A nanobody against a Longin domain-containing protein

The starting design was a 121-residue nanobody set against a Longin domain-containing protein from campanulids, of which the sequence shown may be a single domain. Every structure and effect described here was computed, and none was measured. Residues are numbered sequentially along each chain, not by an antibody scheme.

Target: MVKLTIVGRVSDGLPLAKGPRYVDEENHNFAIYKQQGEFILQEISREALPPLRMIIRVDHHCLSYMVENGICFITLCDSSYPRKLAFHYLQDLQKEFEKFERSLIDKITKPYSFVKFGNSVFEVI

Starting nanobody: QVQLVESGGRLVQTGGSLRLSCAASGDTSILGEMGWFRQAPGKEREFVAAIYLSSGIEYYADSVAGRFTISRDNAKNTVALQMNSLKPEDTAIYYCAARPKDSRRFKYGYWGQGTQVTVSS

Here is the predicted structure of the unmutated complex.
Amino acid sequence: MVKLTIVGRVSDGLPLAKGPRYVDEENHNFAIYKQQGEFILQEISREALPPLRMIIRVDHHCLSYMVENGICFITLCDSSYPRKLAFHYLQDLQKEFEKFERSLIDKITKPYSFVKFGNSVFEVI
Amino acid sequence: QVQLVESGGRLVQTGGSLRLSCAASGDTSILGEMGWFRQAPGKEREFVAAIYLSSGIEYYADSVAGRFTISRDNAKNTVALQMNSLKPEDTAIYYCAARPKDSRRFKYGYWGQGTQVTVSS
Repeated sequence: MVKLTIVGRVSDGLPLAKGPRYVDEENHNFAIYKQQGEFILQEISREALPPLRMIIRVDHHCLSYMVENGICFITLCDSSYPRKLAFHYLQDLQKEFEKFERSLIDKITKPYSFVKFGNSVFEVI
Repeated sequence: QVQLVESGGRLVQTGGSLRLSCAASGDTSILGEMGWFRQAPGKEREFVAAIYLSSGIEYYADSVAGRFTISRDNAKNTVALQMNSLKPEDTAIYYCAARPKDSRRFKYGYWGQGTQVTVSS
């Protein structure tokens, strides 16, 4: 089961969007998942982690990430979640992200403020 | 200043398991991460797995995820690579590698001499 997804800008490590969009700030586990995803985004931005497809194990969860055109797609799943499904989901997210104008993305300066992407993509999930 | 010594490489059958170990010595307090790379004949060295020594966060190349598990013992300054479901394409020299805390590049400065793993059909 996918627990959290973060889309972030690699150049400065800024998280642009997250899903699912339901009541996440009130859940203690969600706060931990968010912190783990943000850590990975920062490590990619620092070039300490490579811009490749990678599997990260933290406690009883796995994070999968991929990087394309300076944008990082990270998803946190149960350890039993199939890795091929996680990457397929990330590839689908990347295809949806490419539909937005780069100039719109470049103007974003506040964390998690790319609400157009979250509303159009994560509302179905 | 930091020395890495691998052990455990040998011949195993397809589908078999093998555990590699790497011991670090010298000025080990500067290390932030240890991991494994491998190089098959005629190929470039490739990343396999690594672990952050302080947090215990593990990360894996896609090709080995789910089959290999990295672990650490900070008291002994060792990391291990448990390799399960081995395939002939896992045949390579496996190198232990390490880098300092807060390294900014995916670039390892400390290397072992390597240990040969051969997976036969």

The binder's CDR2 and adjoining framework lay along a target strand, Met54 to Val58, with binder Glu58 and Tyr60 making backbone hydrogen bonds to target Arg57 and Ile55. Framework residues Phe47, Asp62 and Ala65 rested against target Met54, Phe87 and Ile55, respectively. CDR3 met the target from Arg46, at the end of a helix, through the loop to Pro50. Each variant was built on and compared with the best design so far, the incumbent. Changed residues always belong to the binder.

1. Tyr59 to Asn replaced a CDR2 ring that lay against target Leu49, Met54 and Ile56. Predicted binding was weaker. Asn reached only Leu49, and a small polar side chain was probably a poor cover for this hydrophobic patch.

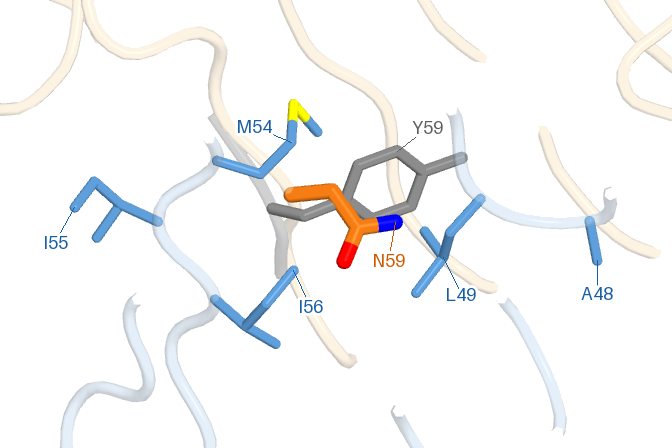
Tyr59 to Asn near target Leu49, Met54 and Ile56, with the old side chain gray, the new one orange and target residues blue. These views use one predicted model apiece and draw its polar contacts as dashes; a bond that most other predictions lack is treated as absent in the text.

2. Arg99, Asp102 and Ser103 in CDR3 all went to Tyr. Arg99 had hydrogen-bonded to the backbone of target Ala48, Asp102 had grazed target Arg46, and the Ser103 backbone had bonded to that same arginine. The variant was far less likely to bind, by the model, and could not be placed reliably. The bulky rings may have crowded the loop, though no single change could be blamed.

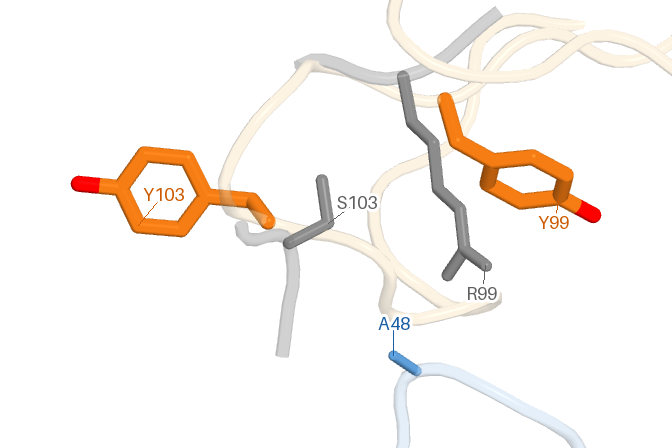
Ser103 to Tyr and Arg99 to Tyr, with target Ala48.

3. Tyr52 to Asp and Arg104 to Asn accompanied Tyr59 to Asn. Tyr52 had hydrogen-bonded to target Glu43, Arg104 had brushed target Arg46 through Ala48, and Tyr59 had covered the hydrophobic patch. This variant ranked far lower, with no dependable binding position. Beyond the cost of Asn59, an aspartate near Glu43 may have introduced charge repulsion.

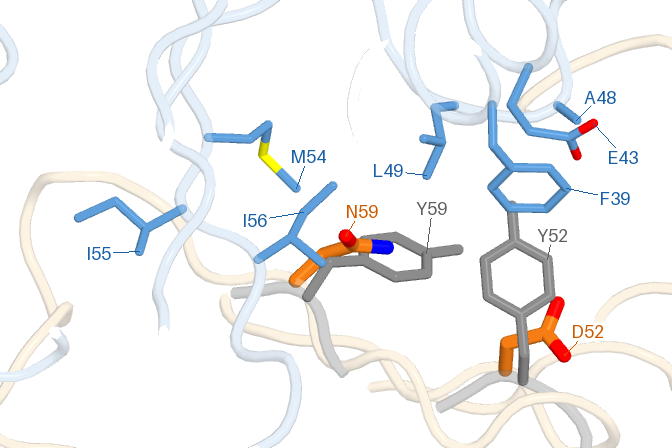
Tyr59 to Asn and Tyr52 to Asp among target Phe39, Glu43, Leu49, Met54 and Ile56.

4. Tyr59 to Phe, Arg104 to Asn and Phe106 to Arg altered the patch-covering ring and CDR3 together. Arg104 was peripheral, whereas Phe106 shared a backbone hydrogen bond with target Glu47 and leaned on Ala48 and Pro50. The set was predicted to diminish binding. Phe59 kept the tyrosine's contacts, and Asn104 only skimmed target Arg46. Arg106 formed a salt bridge with target Glu47, as did binder Asp62 with target Arg83, but the backbone bond and packing at 106 vanished. That loss seemed the likeliest cause.

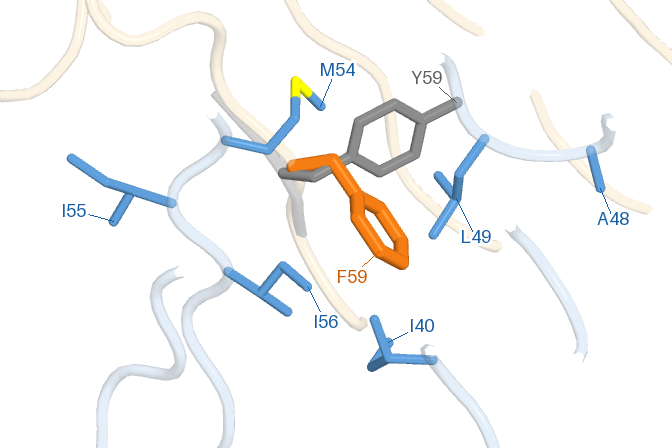
Tyr59 to Phe with target Leu49, Met54 and Ile56.

5. Glu58 to Asp came with Asp102 to Asn and Phe106 to Lys. Glu58 had held target Arg57 through backbone bonding, packing and a salt bridge, Asp102 had hardly met the target, and Phe106 had gripped its loop. The variant ranked lower, and its placement was uncertain. Either the shorter reach of Asp or the missing ring could have mattered.

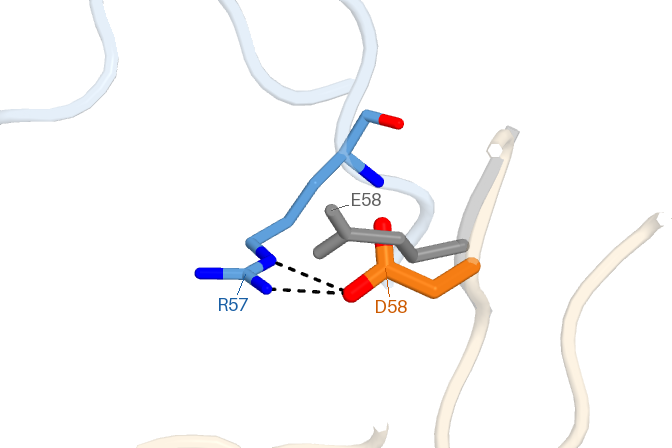
Glu58 to Asp beside target Arg57.

6. Arg99 to Gly, alone, removed the side chain that bonded to the backbone of target Ala48. By the model, binding became less likely. No trustworthy complex emerged, perhaps because glycine both gave up that bond and loosened CDR3.

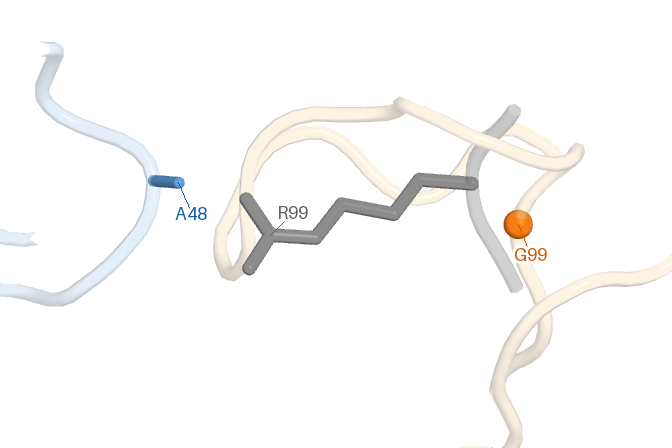
Arg99 to Gly near target Ala48.

7. Tyr52 to Phe deleted the hydroxyl from the residue that hydrogen-bonded to target Glu43. Predicted binding weakened. Phe only brushed target Glu43 and Leu49, and binder Glu58 lost its packing against target Arg57. In this design, the hydroxyl may have helped seat CDR2.

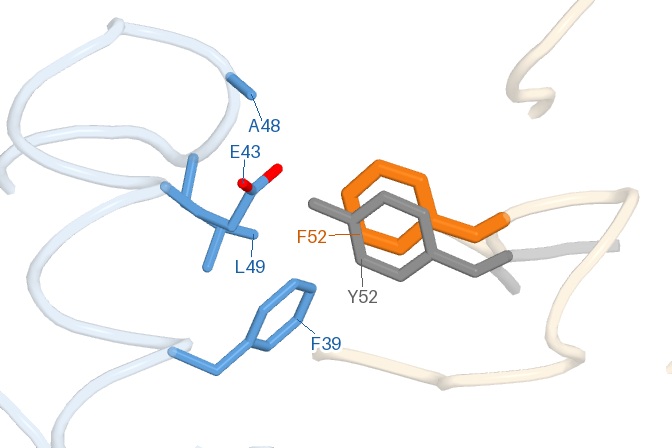
Tyr52 to Phe with target Phe39, Glu43 and Leu49.

8. Ser103 to Ile changed a residue whose backbone bonded to target Arg46. The ranking was essentially unchanged, and the incumbent stayed. Ile kept only a glancing contact with Arg46, suggesting that the bond had contributed little.

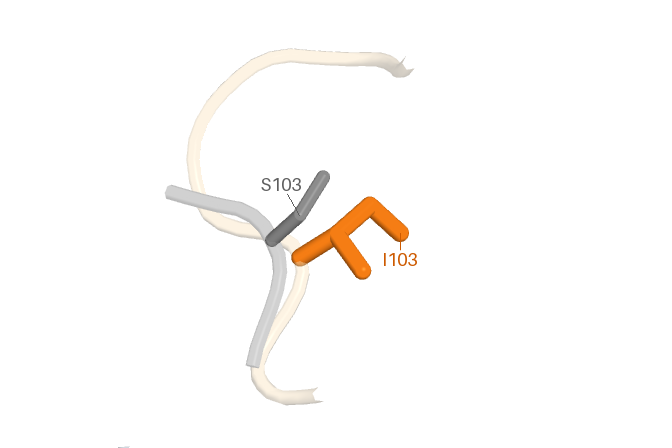
Ser103 to Ile, with no target residue near enough to draw.

9. Glu58 to Ile put a hydrophobic side chain on the residue paired with target Arg57. This was predicted to diminish binding greatly, and the model found no settled arrangement. Ile lacks the charge, but it also branches next to the backbone, a shape that may have fitted poorly alongside the arginine.

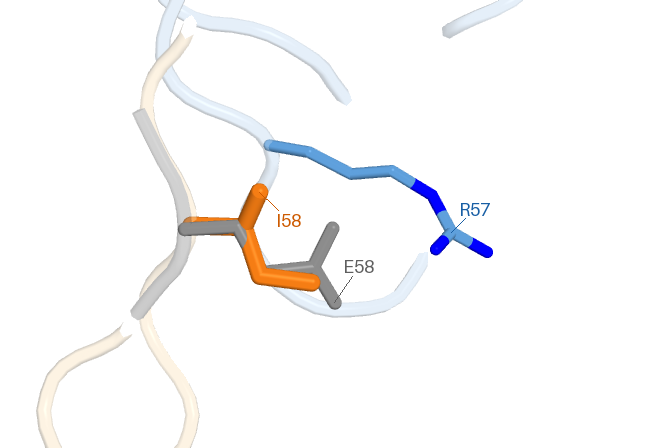
Glu58 to Ile beside target Arg57.

10. Tyr108 to Phe altered a CDR3 residue with no lasting target contact. The variant ranked higher and became the incumbent. Phe108 also stayed clear of the target, but binder Tyr52 now rested against target Phe39, and binder Asp62 formed a salt bridge with target Arg83. The effect was presumably indirect, perhaps through how CDR3 sat.

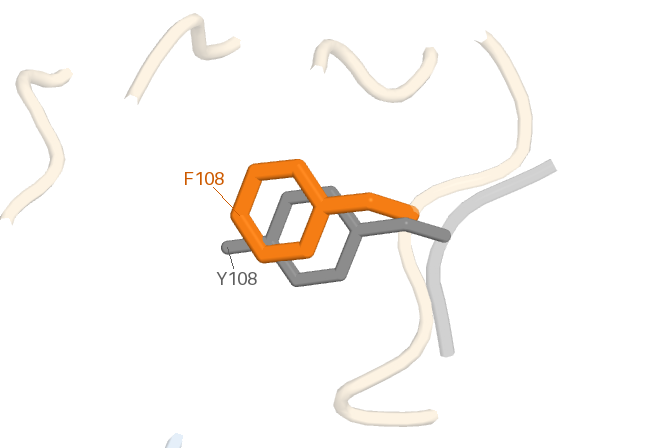
Tyr108 to Phe, with no target residue within drawing range.

11. Ile57 to Thr, Arg105 to Lys and Phe106 to Trp came next. Ile57 had lain against target Phe39 and Val58, Arg105 had grazed target Glu47 and Ala48, and Phe106 had held the loop from Glu47 to Pro50. Predicted binding was stronger, and all three changes were carried forward. Trp106 kept the backbone bond and extended its packing to target Leu49, Lys105 formed a salt bridge with target Glu47, and Thr57 touched the strand only lightly. Binder Asp62 gained backbone bonding and packing with target Arg53, while binder Tyr52 let go of target Phe39 and Glu43. A fuller grip on the loop plausibly outweighed those losses, though no change was isolated.

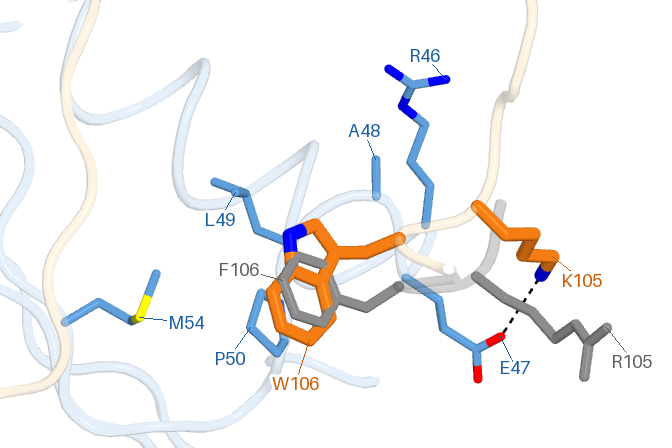
Phe106 to Trp and Arg105 to Lys along target Arg46 to Pro50, with Met54.

12. Thr57 to Met, Arg104 to Ile and Trp106 to Tyr replaced two marginal contacts and the ring covering target Ala48, Leu49 and Pro50. The result was less likely to bind, by the model. Met57 reached target Phe39, Ile56 and Val58, Ile104 stayed marginal, and Tyr106 spread from target Glu47 to Pro51. Binder Arg99 and Lys105 gained bonds to the loop's backbone, yet binder Tyr59 lost packing with target Met54, and Asp62 released target Arg53. Contacts added in one place may have come at the expense of the fit elsewhere.

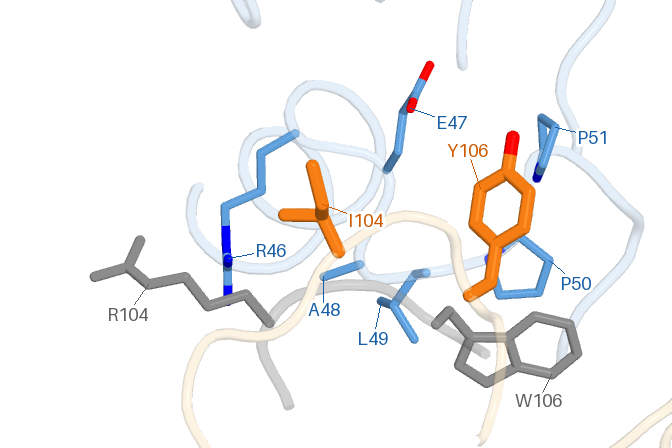
Trp106 to Tyr and Arg104 to Ile along target Arg46 to Pro51.

13. Tyr59 to Ser, Arg99 to Leu and Trp106 to Val took the rings from the hydrophobic patch and the target loop, along with an arginine that by now only skimmed target Ala48. Predicted binding was much weaker, and the binder could not be positioned with confidence. Shrinking both aromatic residues probably left too little buried surface.

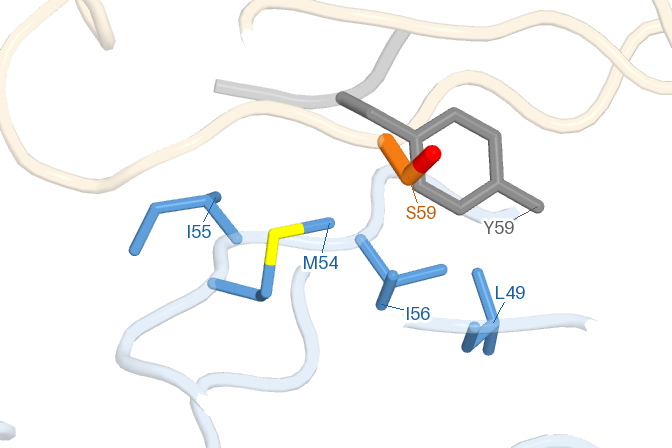
Tyr59 to Ser with target Leu49, Met54, Ile55 and Ile56.

14. Glu58 to Gln, Arg104 to Lys and Trp106 to Pro changed the partner of target Arg57, a fringe contact with target Arg46 and Ala48, and the ring on the loop. The variant ranked far lower and gave no reliable complex. Proline has neither an aromatic ring nor a backbone NH to donate a hydrogen bond, making it a likely culprit, although Gln58 could have contributed.

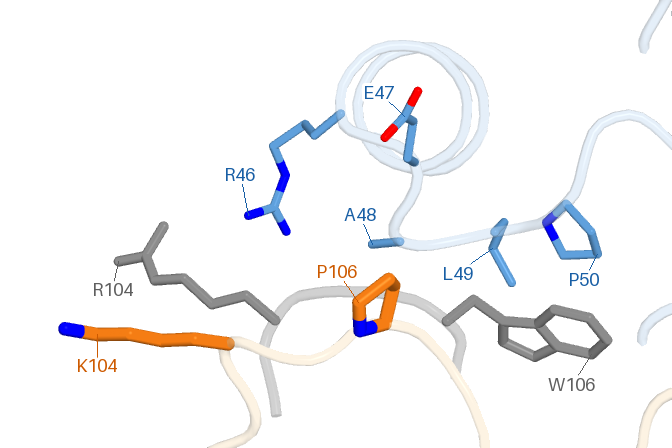
Trp106 to Pro and Arg104 to Lys, laid onto the earlier design's pose, with target Arg46 to Pro50.

15. Glu58 to Thr again changed the residue that lay along target Arg57 and balanced its charge. The change was predicted to diminish binding. The backbone bond survived, but the packing and salt bridge did not. Like Ile, Thr branches close to the backbone and may have lacked the reach to lie against the arginine.

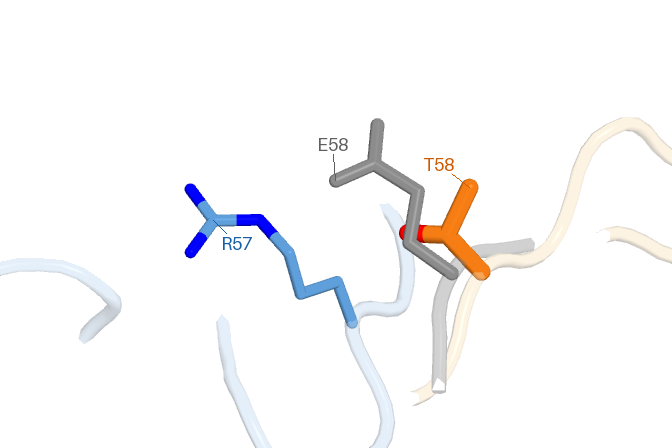
Glu58 to Thr beside target Arg57.

16. Thr28 to Ile and Gly32 to Lys, at CDR1 positions without persistent target contact, joined Arg104 to Thr, where the arginine had brushed target Arg46 and Ala48. Together they were predicted to boost binding, and the variant became the incumbent. The CDR1 residues remained off the interface and Thr104 merely grazed Ala48, so the contacts did not explain the gain.

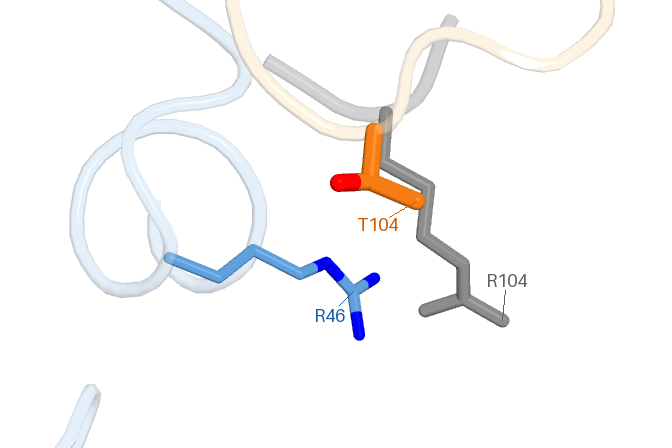
Arg104 to Thr near target Arg46.

17. Glu58 to Leu, Tyr59 to Phe and Thr104 to Ser changed the partner of target Arg57, the ring on the hydrophobic patch and a light contact with target Ala48. Predicted binding was about the same, and the incumbent was retained. Leu58 kept the backbone bond and packing without a salt bridge, Phe59 covered the same patch, and Ser104 stayed peripheral. Unless the changes offset one another, shape mattered more than charge at 58, and the hydroxyl at 59 was dispensable.

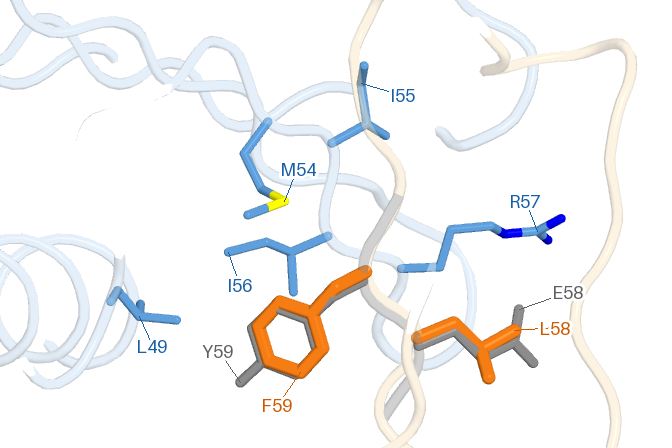
Tyr59 to Phe and Glu58 to Leu with target Leu49 and Met54 to Arg57.

18. Ser55 to Thr and Pro100 to Ala, both without regular target contact, accompanied Thr57 to Ile, where the threonine had skimmed target Ile56 through Val58. This variant ranked lower. Ile57 settled against target Val58, while the other two stayed off the interface. The contacts offered no explanation, although losing proline may have made CDR3 more flexible.

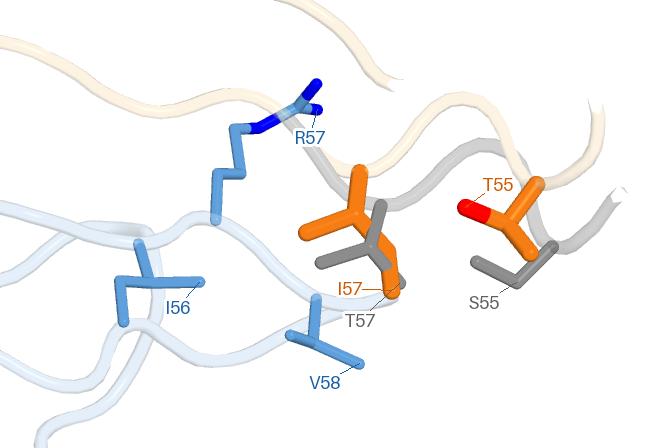
Thr57 to Ile and Ser55 to Thr near target Ile56, Arg57 and Val58.

The best design overall was variant 16, which ranked far higher than the start and had a confidently predicted interface. It carried Ile28, Lys32, Thr57, Thr104, Lys105, Trp106 and Phe108.

Final nanobody: QVQLVESGGRLVQTGGSLRLSCAASGDISILKEMGWFRQAPGKEREFVAAIYLSSGTEYYADSVAGRFTISRDNAKNTVALQMNSLKPEDTAIYYCAARPKDSTKWKFGYWGQGTQVTVSS

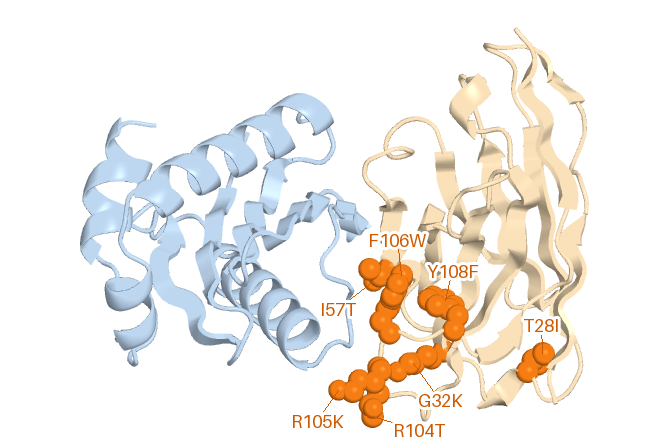
The final complex, with the target pale blue, the binder pale orange and side chains that differ from the start as orange spheres.

Against this target, the predictions favored a binder that held both the strand and the loop before it. Along the strand, binder positions 58, 60 and 62 made backbone bonds to target Arg57, Ile55 and Arg53. Position 58 suited a side chain able to lie along Arg57, either Glu or, in one combination, Leu. Position 59 called for an aromatic ring, Tyr or Phe, over target Leu49, Met54 and Ile56. Binder Phe47 and Ala65 added packing, and Asp62 formed a salt bridge with target Arg53, though these framework residues were never varied.

On the loop, the favored pairing was a large aromatic residue at 106, bonded through its backbone to target Glu47 and covering Ala48 to Pro50, with Lys105 meeting Glu47's charge. The predictions disfavored Ile or Thr at 58, small polar residues at 59 and, in the starting design, Phe at 52 or Gly at 99. Every combination that removed the ring at 106 also ranked lower, and added contacts at 57 brought no predicted benefit in the combinations tried.